The target is a TfoX N-terminal domain-containing protein from Acidobacteriota.

Target sequence: MLELTPQQVRVVEKLVEHGFQVVAFPLYASRVGVCKGECAALLEPVPGGGMRVLGEAFFLVAGNPSVRVKRGGRQVFVWKKEEVPVTPERERALAEFALELSAHLLAHA

Starting binder, a nanobody numbered sequentially along its chain: QVQLVESGGGLVQAGGSLRLSCAASGRISSIYIMGWFRQAPGKEREFVAVVDDNRGRADYAHSVKGRFTISRDNAKNTVYLQMNSLKPEDTAVYYCAVYAKLPSGSYRLYWGQGTQVTVSS

Here is the predicted structure of the unmutated complex.
Amino acid sequence: MLELTPQQVRVVEKLVEHGFQVVAFPLYASRVGVCKGECAALLEPVPGGGMRVLGEAFFLVAGNPSVRVKRGGRQVFVWKKEEVPVTPERERALAEFALELSAHLLAHA
Amino acid sequence: QVQLVESGGGLVQAGGSLRLSCAASGRISSIYIMGWFRQAPGKEREFVAVVDDNRGRADYAHSVKGRFTISRDNAKNTVYLQMNSLKPEDTAVYYCAVYAKLPSGSYRLYWGQGTQVTVSS
């Protein structure tokens, strides 16, 4: 975990209060991870401010960060040999996770 | 790259109605979900409503269900919020948000600048 200011710690604490879980992902051990359900994101500190999402929110496959991979005319979320289809329901879950997370990161920044 | 322009806010008496609009412009491949959030002074930004592009399924915060209706016009990349039976508790800055796929294939989240809604007793 990066050393965080009190303001940055409070942002993470508020996320937990709203049902997000703090997670340390092995490949990103220096980053704060947050998840809710099957969706997750990495956070980074904002110098002189709170926290922001690093990159994009991602779907968890077997509890691990996945990437989108195109297989012919379809997409899948892949982690190692594990994959699940990208479905409208999973896309919606990702979008709702990203929106909710962003709203908390912007509020009381 | 993507810009959100909100309109329709203002001052209205309790029991009245307002319609908010938010148009997304710029380099967008598609917009999967569009929504509205609001933030009153000293409070956290809270969810109001979202609508997706998959059969237009909408969800609402409990506090606005039955009074607010979200809709979208995909040809104009515009989302609307019809707010009826307004209460003083609905007073807030209302923010438009979109979750969009860019031509690059990346998904990005964009927020508008907000529009003030004030409901007087």

All structures and binding outcomes here are computer predictions, not measurements.

## Variant 1

Problem: The binder's S106, in CDR3, only grazes E56 in a target loop. What does S106→N do?

Solution: The swap is predicted to be harmless, ranking about level with the starting design, which remains the parent. Asparagine grazes E56 just as serine does, so there is probably little to gain or lose.

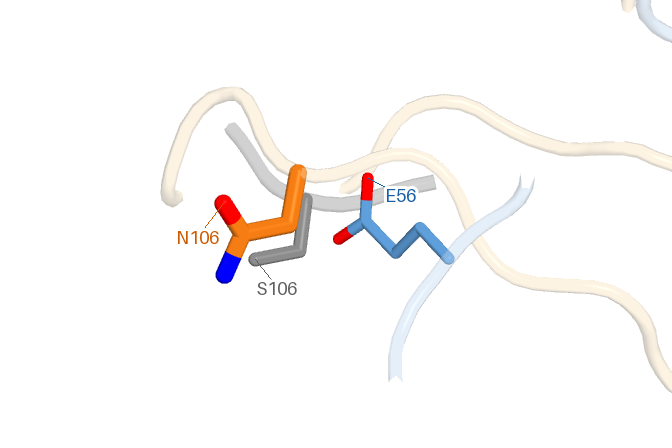
Binder swap S106→N near target E56, with the old side chain gray, the new one orange and target residues blue. Only one of the repeated predictions is pictured each time, with dashes for its possible hydrogen bonds; a bond that most other predictions lack is treated as absent in the text.

## Variant 2

Problem: In CDR2, the binder's D59 forms a salt bridge with target R92 but lies near the like-charged target E96. How does D59→Y fare?

Solution: Computed binding goes down sharply, and the parent stays. The variant cannot be placed reliably on the target. Losing the charge pair and adding a bulky ring may both contribute.

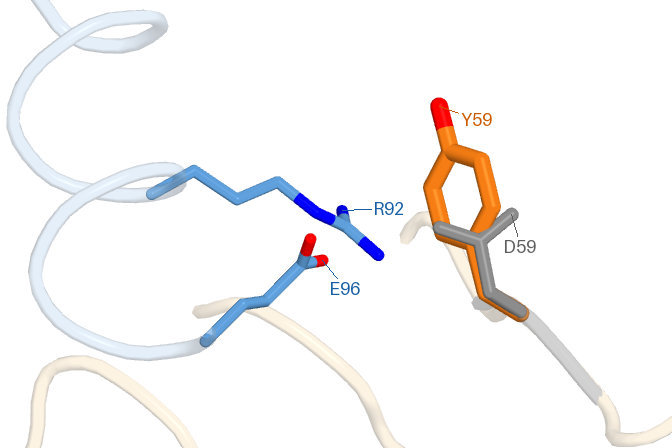
D59→Y laid onto the parent's pose, with target R92 and E96.

## Variant 3

Problem: The binder's Y107, in CDR3, lies against R68 on a target strand and makes a backbone hydrogen bond to target E56. What follows from Y107→R?

Solution: The variant ranks better and becomes the parent. Arginine keeps both contacts and adds a salt bridge to E91 on a target helix. That pairing apparently outweighs the cost of bringing a positive charge close to R68.

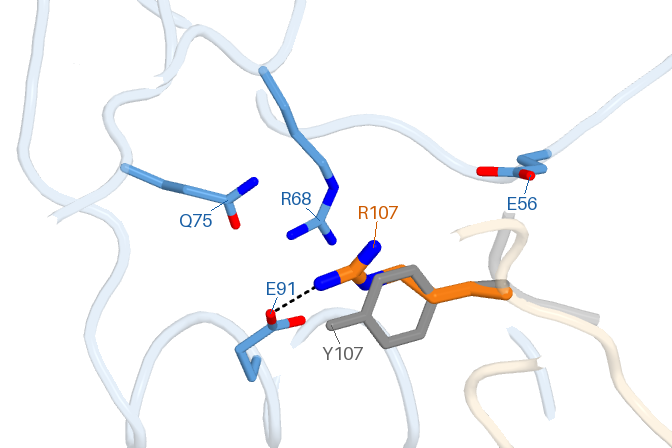
Y107→R with target E56, R68, Q75 and E91.

## Variant 4

Problem: The binder's N54, in CDR2, brushes target P88, and its S106 brushes target E56. Its R107 engages target E56, R68 and E91. How does N54→Y/S106→T/R107→N rank?

Solution: It ranks worse, so the parent is kept. Y54 now rests on P88 and T106 on E56, but N107 has only faint contact with E56 and R68. The missing salt bridge and backbone hydrogen bond are plausible causes, though the three swaps cannot be separated.

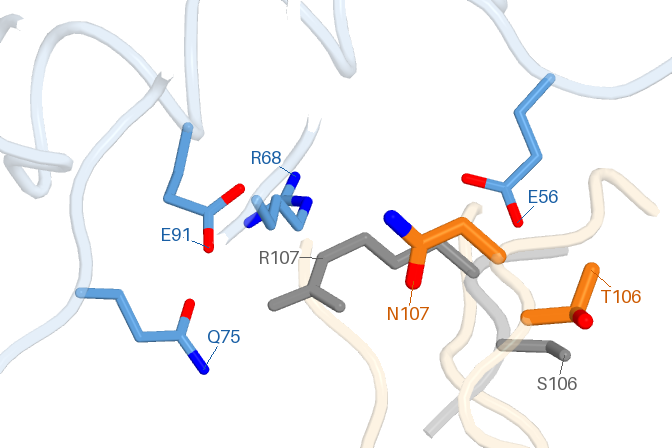
R107→N and S106→T with target E56, R68, Q75 and E91.

## Variant 5

Problem: In the parent, CDR3 residue L109 sits against A98 and L99 on a target helix. What is the effect of L109→F?

Solution: The swap is predicted to impair binding and is dropped. Phenylalanine contacts target V53 and S102 instead of A98 and L99. The ring may be too large to settle where leucine fits.

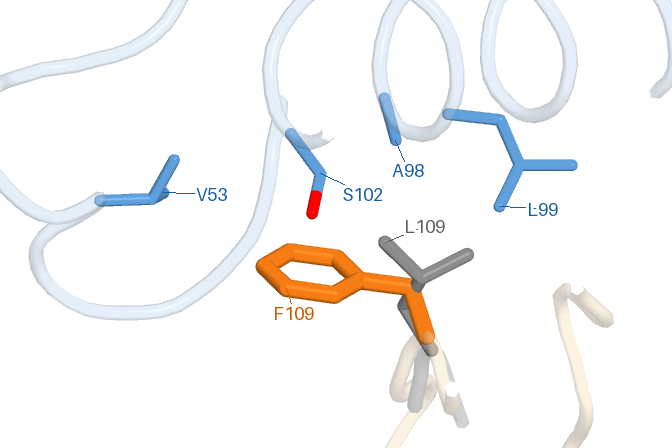
L109→F with target V53, A98, L99 and S102.

## Variant 6

Problem: The binder's V50, in CDR2, lightly touches target R92, E96 and L99. In CDR3, Y99 covers target A95 and A98, and S106 skims target E56. What happens with V50→L/Y99→W/S106→D?

Solution: Computed binding goes down, leaving the parent in place. L50 presses on E96, W99 covers the same two alanines, and binder E44 gains contact with target H108. D106, however, puts a negative charge beside E56. Repulsion there could explain the decline, but so could either of the larger side chains.

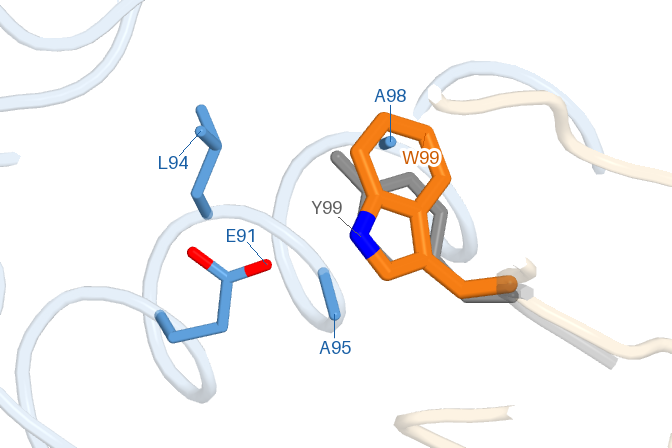
Y99→W with target E91, L94, A95 and A98.

## Variant 7

Problem: The binder's N54 grazes target P88. Its R57, also in CDR2, makes a backbone hydrogen bond to target R92 and lies against it, positive beside positive. Its L109 contacts target A98 and L99. How does N54→D/R57→I/L109→V compare with the parent?

Solution: This combination is predicted to improve binding, and all three swaps carry forward. I57 keeps the backbone bond without the like charge, V109 adds target S102 to its contacts, and D54 has no lasting contact. Binder R55 gains a salt bridge to target E89, while binder D59 loses its bridge to R92 and binder R45 leaves target A103. Relief of repulsion and a snugger fit at 109 are both reasonable explanations, but neither is isolated.

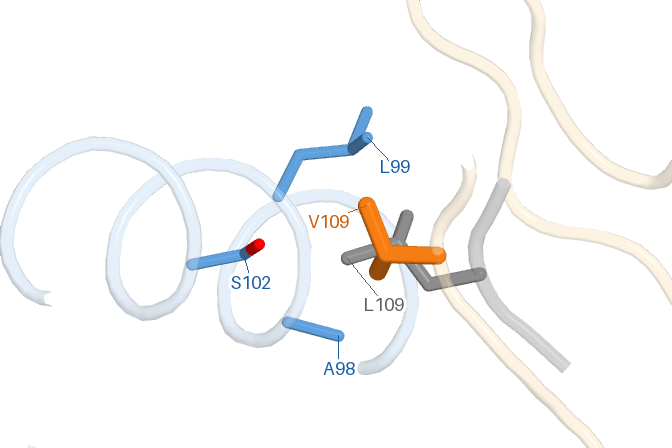
L109→V with target A98, L99 and S102.

## Variant 8

Problem: In the parent's CDR3, R108 is in slight contact with target G55, and V109 nestles against target A98, L99 and S102. What does R108→K/V109→D do?

Solution: Computed binding holds about steady, and the parent is unchanged. K108 is as peripheral as the arginine. D109 gives up valine's packing and hydrogen-bonds to S102, while binder W111 loses its own bond to that serine. W111 gains contact with target L99, and binder R45 returns to target A103, so gains and losses may cancel.

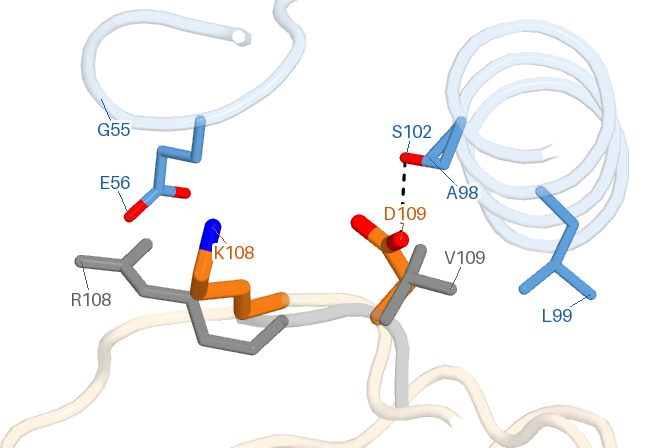
V109→D and R108→K with target G55, E56, A98, L99 and S102.

## Variant 9

Problem: The binder's D52, in CDR2, forms a salt bridge with target R92. Its S106 skims target E56, and its R107 contacts target E56 and R68 while pairing with E91. What comes of D52→A/S106→L/R107→L?

Solution: The variant ranks far worse and is set aside. A52 still touches R92, L106 only skims E56, and L107 retains just the backbone bond to E56. Neither swapped charge has a replacement, and the bridge from binder R55 to target E89 also goes. Losing these salt bridges together probably accounts for the large drop.

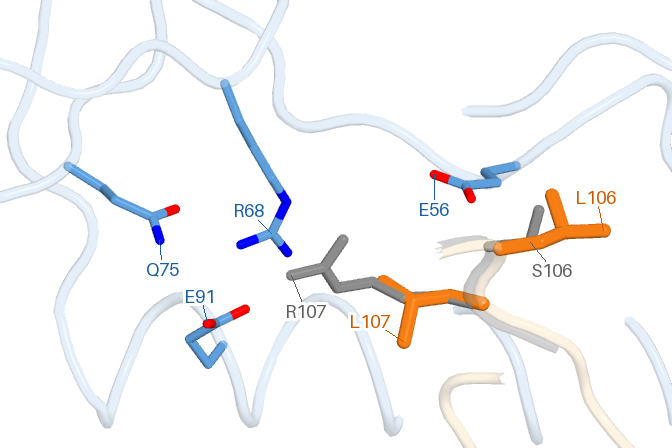
R107→L and S106→L with target E56, R68, Q75 and E91.

## Variant 10

Problem: In the current parent, D59 sits near the like-charged target E96 and has no salt bridge to target R92. How does D59→W fare?

Solution: It is predicted to be harmful, so D59 stays. Tryptophan hardly reaches R92, binder R55 loses its bridge to target E89, and binder R107 loses its backbone bond to target E56. Taken with the tyrosine result, this suggests that a large ring here unsettles the wider interface.

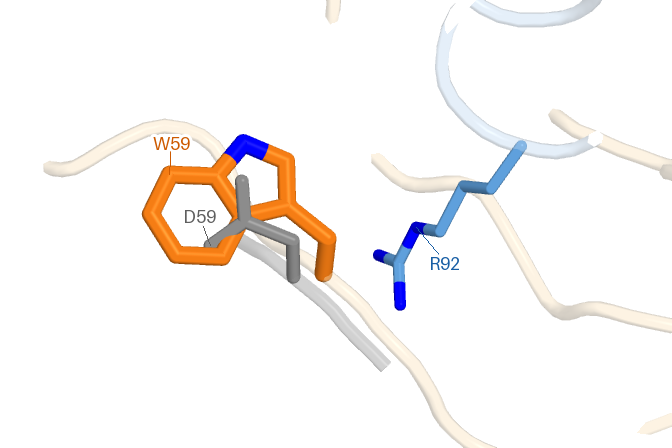
D59→W with target R92.

## Variant 11

Problem: The binder's V50 has glancing contacts with target R92, E96 and L99, and its R107 engages target E56, R68 and E91. What is predicted for V50→P/R107→W?

Solution: Computed binding goes down steeply, and the parent stands. P50 has no stable target contact, and W107 only leans on R68. Binder Y32 gains hydrogen bonds to the backbone of target P88 and R92, but binder R55 loses its salt bridge and I57 its backbone bond. Losing arginine's partners probably hurts, and proline may also distort the strand leading into CDR2.

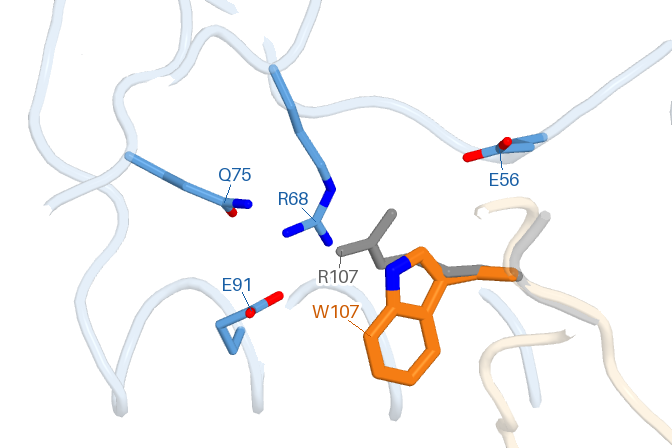
R107→W with target E56, R68, Q75 and E91.

## Variant 12

Problem: The binder's R107 pairs with target E91 and bonds through the backbone to target E56, while lying against the positive target R68. What does the charge reversal R107→E do?

Solution: It ranks worse, and arginine is retained. Glutamate keeps the backbone bond and forms a salt bridge with R68, but it also sits near both E56 and E91. With two acidic neighbors and one basic, this site seems better suited to a positive side chain.

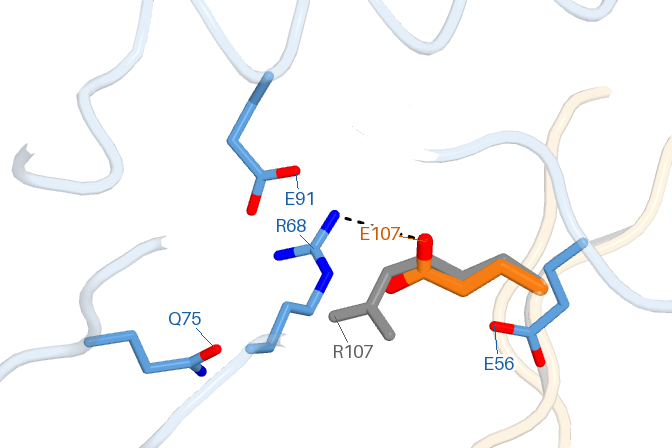
R107→E with target E56, R68, Q75 and E91.

## Variant 13

Problem: Again, the binder's V50 brushes target R92, E96 and L99, while its R107 meets target E56, R68 and E91. Where does V50→Q/R107→I rank?

Solution: The pair is predicted to impair binding severely and is not kept. Q50 hydrogen-bonds to E96, and I107 preserves the E56 backbone bond and the contact with R68. The E91 salt bridge is gone, as is the one from binder R55 to target E89. This fits a preference for positive charge at 107, though Q50 may share the blame.

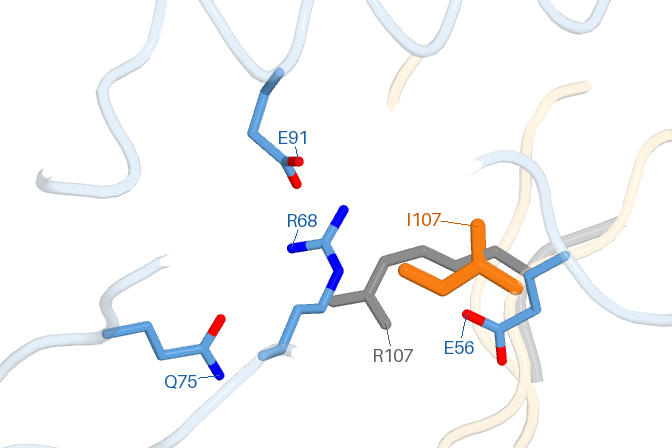
R107→I with target E56, R68, Q75 and E91.

## Variant 14

Problem: The binder's D52 pairs with target R92, its Y99 lies over target A95 and A98, and its S106 grazes target E56. What results from D52→N/Y99→R/S106→T?

Solution: The variant ranks far below the parent and is discarded. No dependable binding arrangement emerges, so its contacts are unknown. Neutralizing R92's partner and putting a charge over two nonpolar alanines could each be costly.

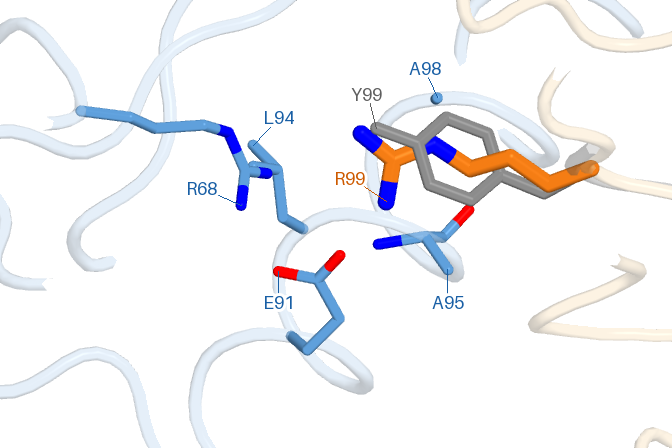
Y99→R laid onto the parent's pose, with target R68, E91, L94, A95 and A98.

## Variant 15

Problem: The binder's D54 makes no consistent contact with the target, and its S106 only brushes target E56. How does D54→N/S106→P fare?

Solution: Computed binding goes up, making this the new parent. N54, the starting residue restored, also has no lasting contact, whereas P106 settles against target G55 and E56. Binder R107 shifts its packing from target R68 to E56, and binder R55 loses its bridge to target E89. Proline may hold CDR3 in a shape that suits the target loop, although its effect is not separated from that of N54.

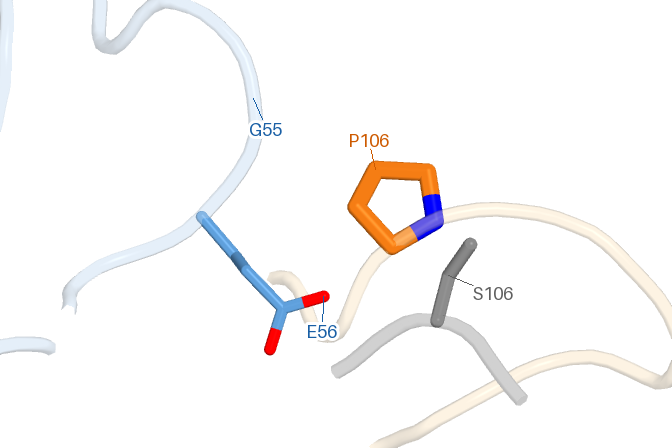
S106→P with target G55 and E56.

## Variant 16

Problem: At the base of the binder's CDR3, A97 and V98 each make marginal contact with target L99. What does A97→K/V98→I do?

Solution: The swaps are predicted to be very harmful, and the parent is kept. The binder adopts a different pose, with K97 hydrogen-bonded to the backbone of target L106 and A107, and I98 lacking any steady contact. A long, charged side chain may not fit the original arrangement, though isoleucine could also contribute.

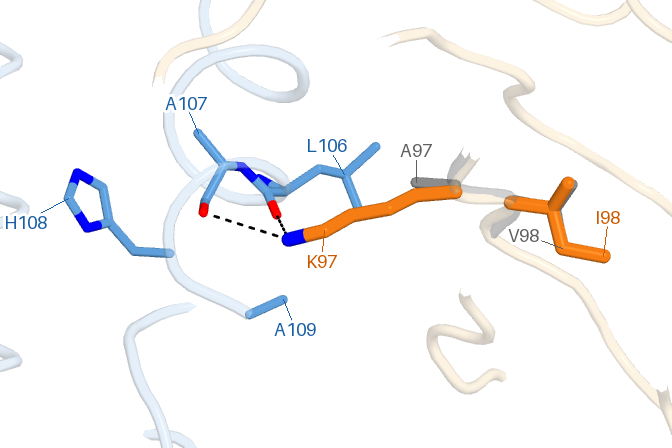
A97→K and V98→I, with the old binder laid onto the new pose, beside target L106, A107, H108 and A109.

## What the predictions favor

The best design is variant 15, which carries R57→I/S106→P/Y107→R/L109→V. It ranks far better than the starting design, and its interface is predicted with confidence.

Final sequence: QVQLVESGGGLVQAGGSLRLSCAASGRISSIYIMGWFRQAPGKEREFVAVVDDNRGIADYAHSVKGRFTISRDNAKNTVYLQMNSLKPEDTAVYYCAVYAKLPSGPRRVYWGQGTQVTVSS

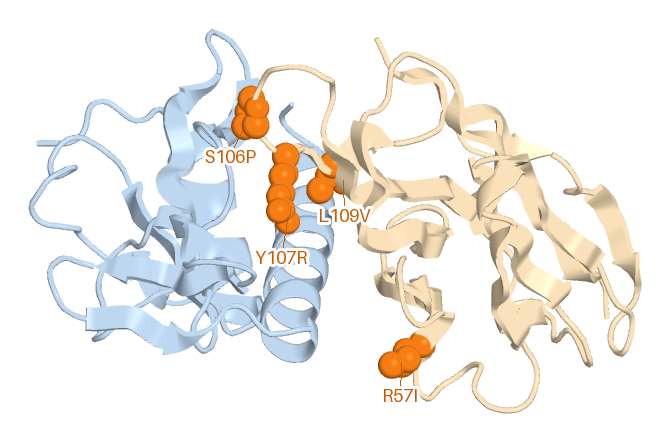
The final complex, with the target pale blue, the binder pale orange and side chains that differ from the start as orange spheres.

The predictions favor nonpolar cover along the target's helical face from A95 to L106, supplied by the binder's I33, F37, Y99, V109 and W111. At the edges, binder R45 rests on target L106 and binder E44 meets target K14 and H18. Position 109 appears to suit a compact side chain: valine features in the best design, aspartate is tolerated alongside K108, and phenylalanine ranks worse than leucine.

Around that face, the predictions favor matched charges. Arginine at binder 107 has the clearest support, pairing with target E91 and, in the final design, E56. Aspartate at binder 52 and an uncharged residue at 57 appear to suit target R92, and proline at binder 106 fits against target G55 and E56, though these are tested only in combinations.

On the binder, the predictions argue against large rings at 59 and 109 and against giving up the positive charge at 107. More tentatively, they disfavor replacing V50 or D52, or introducing long, charged side chains at 97 or 99.